# Minibinder variants against a RelE/ParE family toxin

The target is a bacterial RelE/ParE family toxin from a type II toxin-antitoxin system.

Target sequence: MPVIPMTVLFFKTDSGSEPVKEWLKEFQPIDKKALGEDIRTVQIGWPLGMPLVRKMDTNLWEIRINISSGIARIFFTVDDNTMLLLHGFVKKSQSTPKPNLALAKQRLKQSRRS

Starting binder sequence: LKELNLSKKQRRLIRIQKPNIAFIRRIFLKNGRKAIKDGEMTKKEFQRHFRENMKGLYGKIEKIINQ

Backbone model:
Amino acid sequence: MPVIPMTVLFFKTDSGSEPVKEWLKEFQPIDKKALGEDIRTVQIGWPLGMPLVRKMDTNLWEIRINISSGIARIFFTVDDNTMLLLHGFVKKSQSTPKPNLALAKQRLKQSRRS
Amino acid sequence: LKELNLSKKQRRLIRIQKPNIAFIRRIFLKNGRKAIKDGEMTKKEFQRHFRENMKGLYGKIEKIINQ
Repeated sequence: MPVIPMTVLFFKTDSGSEPVKEWLKEFQPIDKKALGEDIRTVQIGWPLGMPLVRKMDTNLWEIRINISSGIARIFFTVDDNTMLLLHGFVKKSQSTPKPNLALAKQRLKQSRRS
Repeated sequence: LKELNLSKKQRRLIRIQKPNIAFIRRIFLKNGRKAIKDGEMTKKEFQRHFRENMKGLYGKIEKIINQ
């Protein structure tokens, strides 16, 4: 376990927006607290696995976060003690759309180019 | 812990880790119950994952002690 918690960063688009950061702002306070707790768990305890974190692909992981409106999923990557949040969405029912995984992979590639 | 010959730095690091491990354990139990309820894993599968994650966390404490 690293002694220092990971630094959390947000993926930034070419225009400078931070989609995950803005997405997190839209939650009610109780859900923000749940999101923050589970993100902090990964920050302080990395590496961690199921059921909190699932590996999705090389250098790509997903956090599962129970919130009042369903299960939030946040894709992230880790490099040099940095946890970069790539994409987040809420799974309300049977929906696990492939576009969410594809977007996270695209943003991972974009982050690696810089 | 107190019976070990630890440096001041090592004792501080371990002291910080206790509440962190308790927090992580609580989060894993919460997520495990939800995963079992949702049918994403069995109780046996969760117990295996829980043990593996806790072993990793306590293993990091052992590395601090052995420095």

All structures and outcomes here are computational predictions, and none has been tested experimentally.

Round 1. Asn53Asp changes a residue in the binder's second helix that hydrogen-bonds to the target backbone at Gly49 and Met50. The mutation is predicted to be deleterious, so the starting design remains the baseline. Asp53 touches target Leu48 and keeps the Gly49 bond but loses the bond to Met50. A charged carboxylate cannot donate hydrogen bonds as an amide does, which probably makes it a poorer partner for this loop.

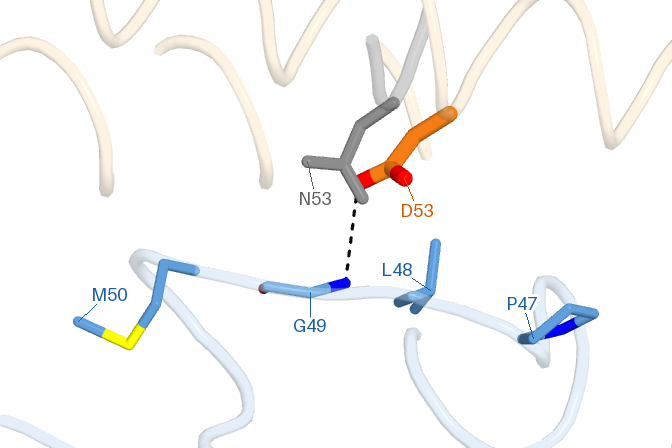
Asn53Asp, with the old side chain in gray, the new one in orange and target Pro47, Leu48, Gly49 and Met50 in blue. In every panel, a dashed line is a polar contact in that particular model; only those that persist from model to model count as bonds in the text.

Round 2. Phe28Val shrinks a side chain in the binder's first helix that rests against target Leu48, Pro51 and Leu52. Predicted binding is about the same, and the baseline stays. Val28 only grazes Pro51, while binder Gln17 and Asn53 gain contacts with target Pro2 and Leu48, respectively. Either the ring contributes little or these gains offset its loss.

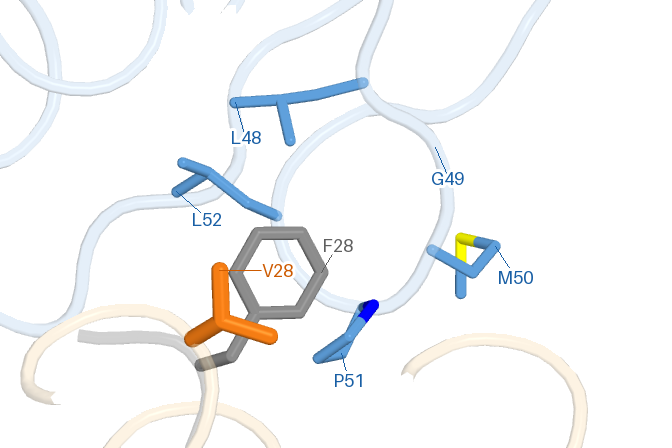
Phe28Val beside target residues Leu48 through Leu52.

Round 3. Asn53Glu puts a longer, acidic side chain in place of the amide that bonds to the backbone of target Gly49 and Met50. The variant underperforms in silico and is dropped. Like aspartate, Glu53 touches target Leu48 and bonds to Gly49 but not Met50. Both acids do worse, here despite added contacts elsewhere, which suggests that the neutral amide matters more than reach.

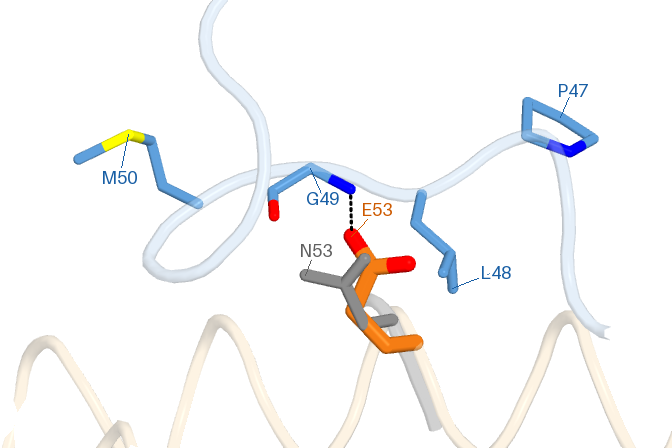
Asn53Glu with target Pro47, Leu48, Gly49 and Met50.

Round 4. Asn31His alters a first-helix residue that only brushes target Asp38, Pro51, Leu52, Arg64 and Asn66. Predicted binding is stronger, and His31 enters the baseline. The histidine hydrogen-bonds to Asp38 and the Arg64 backbone while lying against Pro51 and Leu52. Its larger, polar ring appears to fill a mixed polar and nonpolar site that asparagine scarcely reaches.

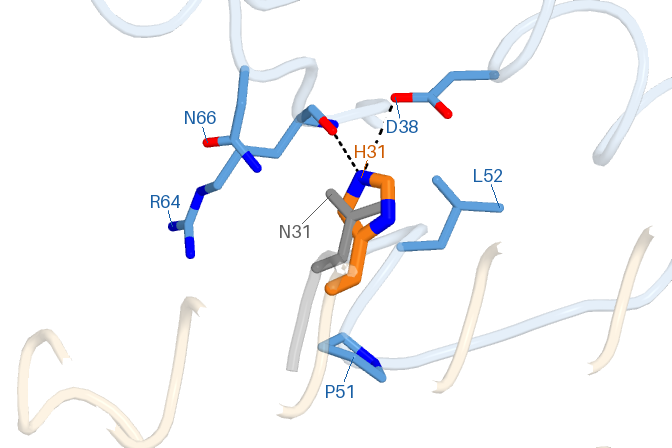
Asn31His among target Asp38, Pro51, Leu52, Arg64 and Asn66.

Round 5. Ile27Leu swaps a first-helix residue resting on target Thr41 for its isomer. The result is far inferior by the score, and Ile27 stays. Leu27 contacts target Glu37 instead of Thr41. Since size and hydrophobicity hardly change, shape is the likely cause: isoleucine branches closer to the backbone and may fit this face of the target helix more snugly.

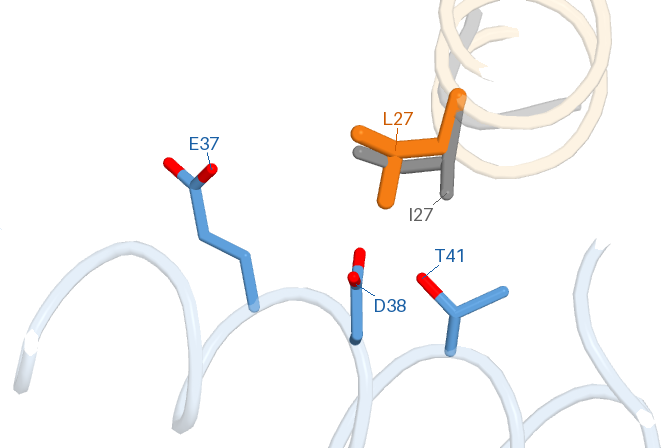
Ile27Leu facing target Glu37, Asp38 and Thr41.

Round 6. Asn20Arg and Phe28Leu are made together in the first helix, where Asn20 touches target Ile44 and Phe28 meets target Leu48, Pro51 and Leu52. The pair outperforms the baseline in silico, and both mutations are carried forward. Arg20 keeps the Ile44 contact, reaches target Pro5 and hydrogen-bonds to the backbone of target Val3. Leu28 only skims the ring's former partners, while binder Phe23 gains target Ile44 and binder Ile24 gains target Leu48. Arginine's reach is a plausible explanation, but neither mutation is tested alone.

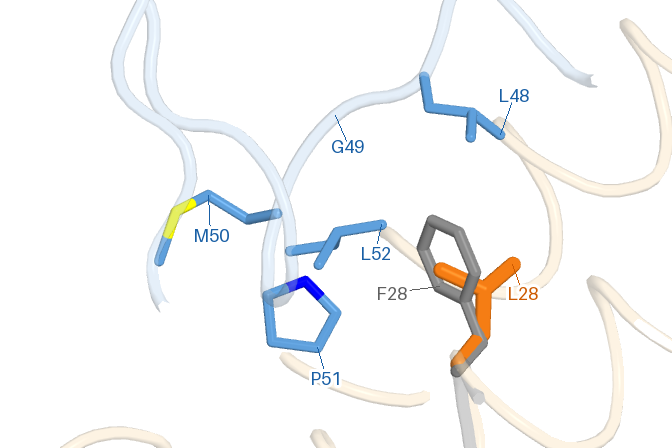
Phe28Leu beside target residues Leu48 through Leu52.

Round 7. Lys60Met removes the charge from a second-helix residue that touches target Met1 and hydrogen-bonds to the backbone of target Trp46. The mutation is predicted to be neutral and is not kept. Met60 gives up the hydrogen bond and lies against target Met1 and Val3, perhaps an even exchange of polar for nonpolar contact.

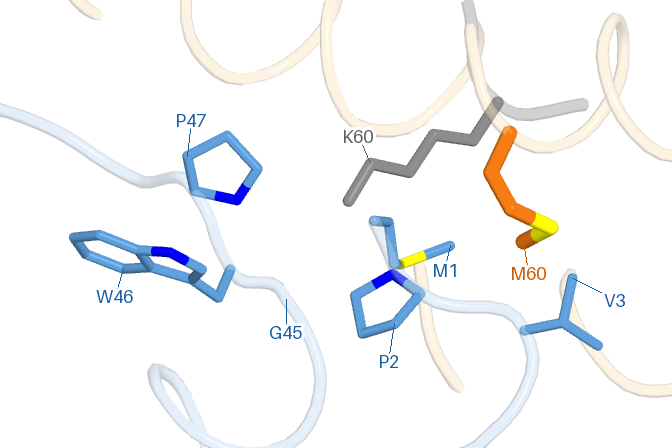
Lys60Met near target Met1, Pro2, Val3, Gly45 and Trp46.

Round 8. Leu28Tyr is combined with Lys34Glu, both in the first helix. Leu28 lightly touches target Leu48, Pro51 and Leu52, and Lys34 leans on target Asn66. Predicted binding is much weaker, so neither mutation is adopted. Tyr28 packs against the loop and bonds to the backbone of target Gly49, and Glu34 bonds to Asn66. However, binder Ile24, Lys30 and His31 lose their respective contacts with target Leu48, Glu37 and Pro51. Tyrosine may displace its neighbours, or the new negative charge may be unwelcome near the target's acidic residues; the two effects cannot be separated.

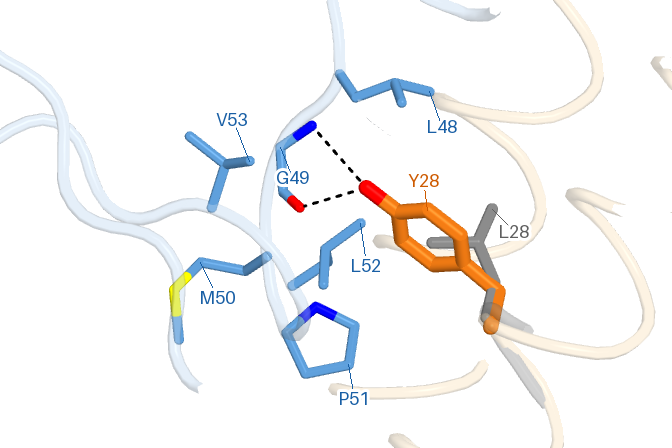
Leu28Tyr with target residues Leu48 through Val53.

Round 9. Glu40Asp shortens a residue in the binder's loop that forms a salt bridge with target Arg64. The variant is level with the baseline by the score, and Glu40 stays. Asp40 loses the bridge and only grazes target Gln94, suggesting that this ion pair adds little.

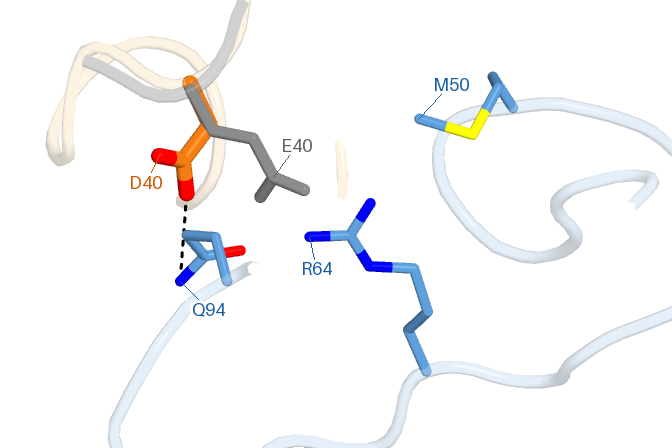
Glu40Asp near target Met50, Arg64 and Gln94.

Round 10. Arg20Asn and Glu40Ser come together. Arg20 bonds to the backbone of target Val3 and touches target Pro5 and Ile44, while Glu40 pairs with target Arg64. The variant underperforms in silico, leaving the baseline unchanged. Asn20 retains only Ile44, Ser40 has no stable contact, and binder Ile24 and Leu57 lose target Leu48 and Gly45, respectively. Because losing the salt bridge is tolerated in round 9, the missing arginine is the likelier cause.

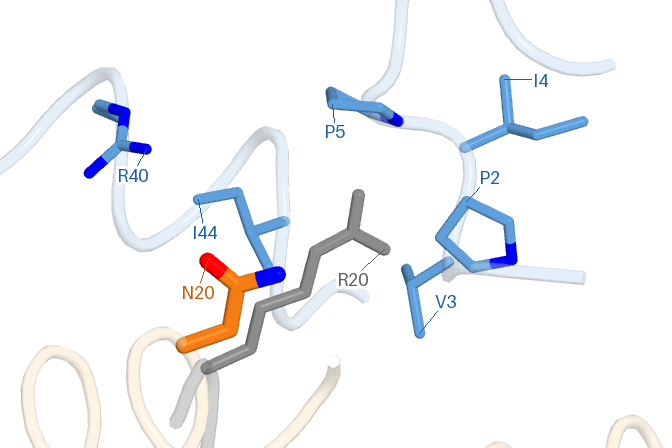
Arg20Asn with target Pro2, Val3, Pro5, Arg40 and Ile44.

Round 11. Arg20Asn is now paired with His31Gln. Arg20 contacts target Val3, Pro5 and Ile44, and His31 bonds to target Asp38 and lies against target Pro51 and Leu52. The combination is predicted to be strongly deleterious and is discarded. Asn20 again keeps only Ile44. Gln31 bonds to target Asp38, Asn66 and the Arg64 backbone and still touches Leu52, but loses Pro51. The steeper drop than in round 10 hints that extra hydrogen bonds cannot replace the ring's packing, although His31Gln is not tested alone.

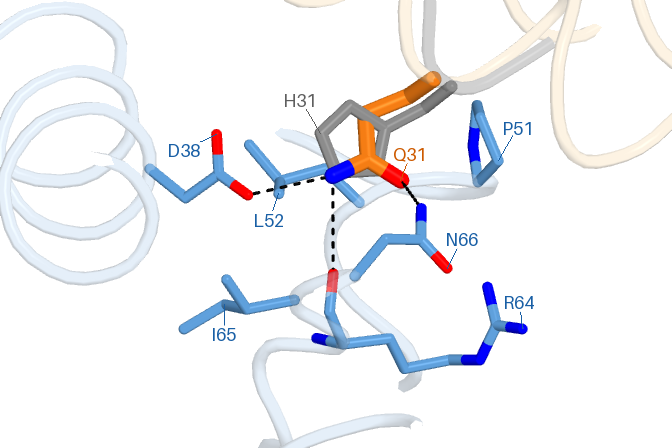
His31Gln among target Asp38, Pro51, Leu52, Arg64 and Asn66.

Round 12. Lys30Arg changes the first-helix residue that forms a salt bridge with target Glu37. Predicted binding is essentially unchanged, and Lys30 is retained. Arg30 pairs with both Glu37 and target Asp38, so the positive charge itself may matter more than how it is shared.

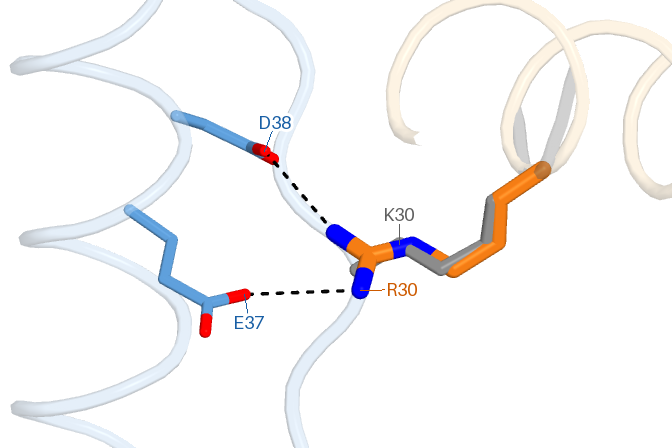
Lys30Arg facing target Glu37 and Asp38.

Round 13. Glu40Thr places a small, uncharged residue at the binder loop position that pairs with target Arg64. It performs about as well as the baseline in silico and is not adopted. Thr40 makes only glancing contact with target Gln94, further evidence that the salt bridge is dispensable.

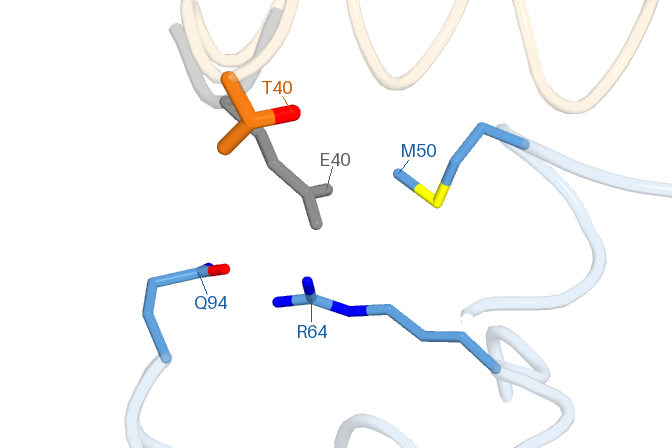
Glu40Thr near target Met50, Arg64 and Gln94.

Round 14. Lys63Trp replaces a second-helix residue that has no consistent contact with the target. The variant is superior by the score and becomes the baseline. Trp63 lies across target Met1, Pro2 and Val3. Binder Lys60 also gains a hydrogen bond to the Pro2 backbone, and binder Glu40 gains one to target Gln94. The broad indole ring probably helps by covering the nonpolar side chains at the target's N-terminus.

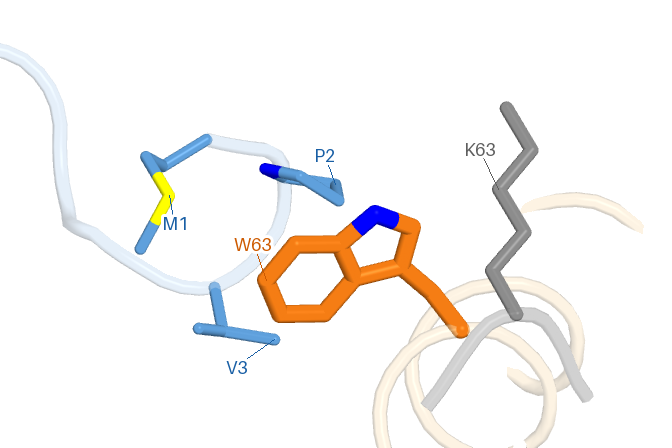
Lys63Trp with target Met1, Pro2 and Val3.

Round 15. Phe23Tyr adds a hydroxyl to a first-helix ring that sits on target Glu37 and Thr41. The predicted effect is neutral, so Phe23 stays. Tyr23 only brushes those residues and target Ile44, while binder Ile27 loses Glu37 and binder Glu40 loses target Gln94. The contacts do not explain why this looser fit is tolerated.

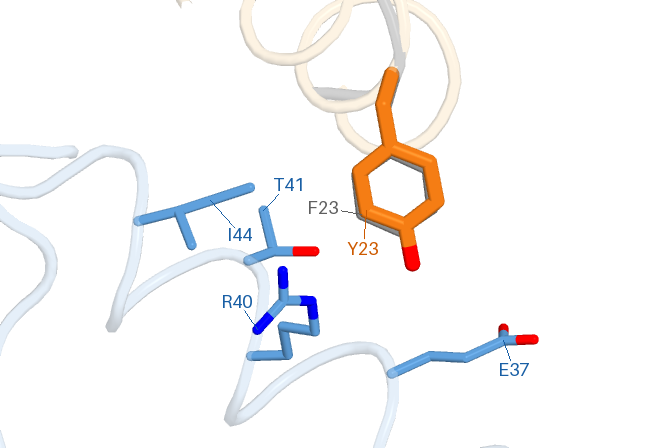
Phe23Tyr facing target Glu37, Arg40, Thr41 and Ile44.

Round 16. Glu40Phe puts an aromatic ring in place of the binder loop residue that pairs with target Arg64 and now also bonds to target Gln94. Predicted binding is similar, and the baseline is kept. Phe40 rests against target Met50, Arg64 and Gln94, and this packing may make up for whatever the polar contacts supply.

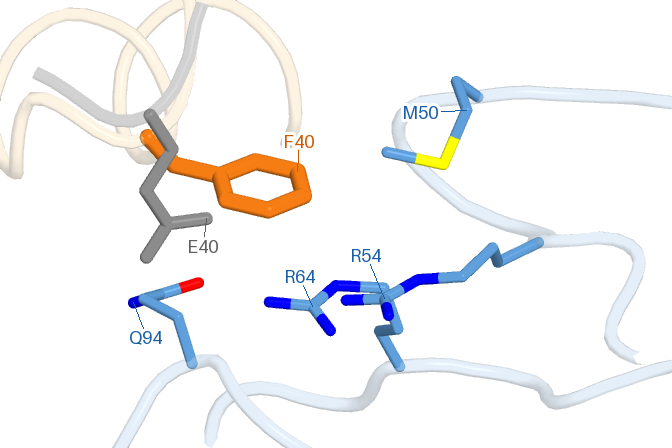
Glu40Phe near target Met50, Arg54, Arg64 and Gln94.

The best design overall is the one from round 14, carrying Asn20Arg, Phe28Leu, Asn31His and Lys63Trp. It is far superior to the start by the score, and its interface is predicted with confidence.

Final binder sequence: LKELNLSKKQRRLIRIQKPRIAFIRRILLKHGRKAIKDGEMTKKEFQRHFRENMKGLYGKIEWIINQ

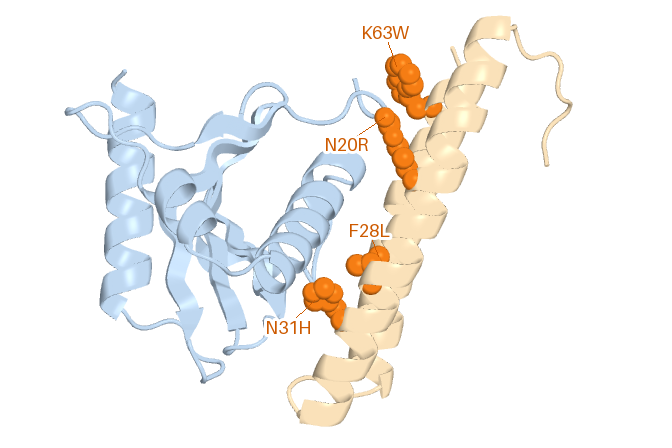
The final complex, with the target in pale blue, the binder in pale orange and the side chains that differ from the start as orange spheres.

The predictions favor a binder that covers the target's N-terminus, its helix from Glu37 to Gly45 and the following loop through Leu52. At the N-terminus, they favor a large aromatic at binder position 63 and, judging from paired mutations, a long hydrogen-bond donor such as arginine at 20. Along the helix, binder Phe23, Ile24 and Ile27 supply nonpolar packing, with isoleucine much preferred over leucine at 27, and either lysine or arginine serves at 30. Binder His31 links the helix and loop with a ring that both packs and hydrogen-bonds. The neutral amide of binder Asn53 meets the loop's backbone, while binder Met41, Phe46, His49 and Leu57, none of them varied here, pack around it.

Binder position 40 tolerates acidic, small polar and aromatic side chains, and position 28 does not appear to need a ring. The predictions argue against acids at 53, leucine at 27, Tyr28 combined with Glu34, and Asn20 combined with Ser40 or especially Gln31.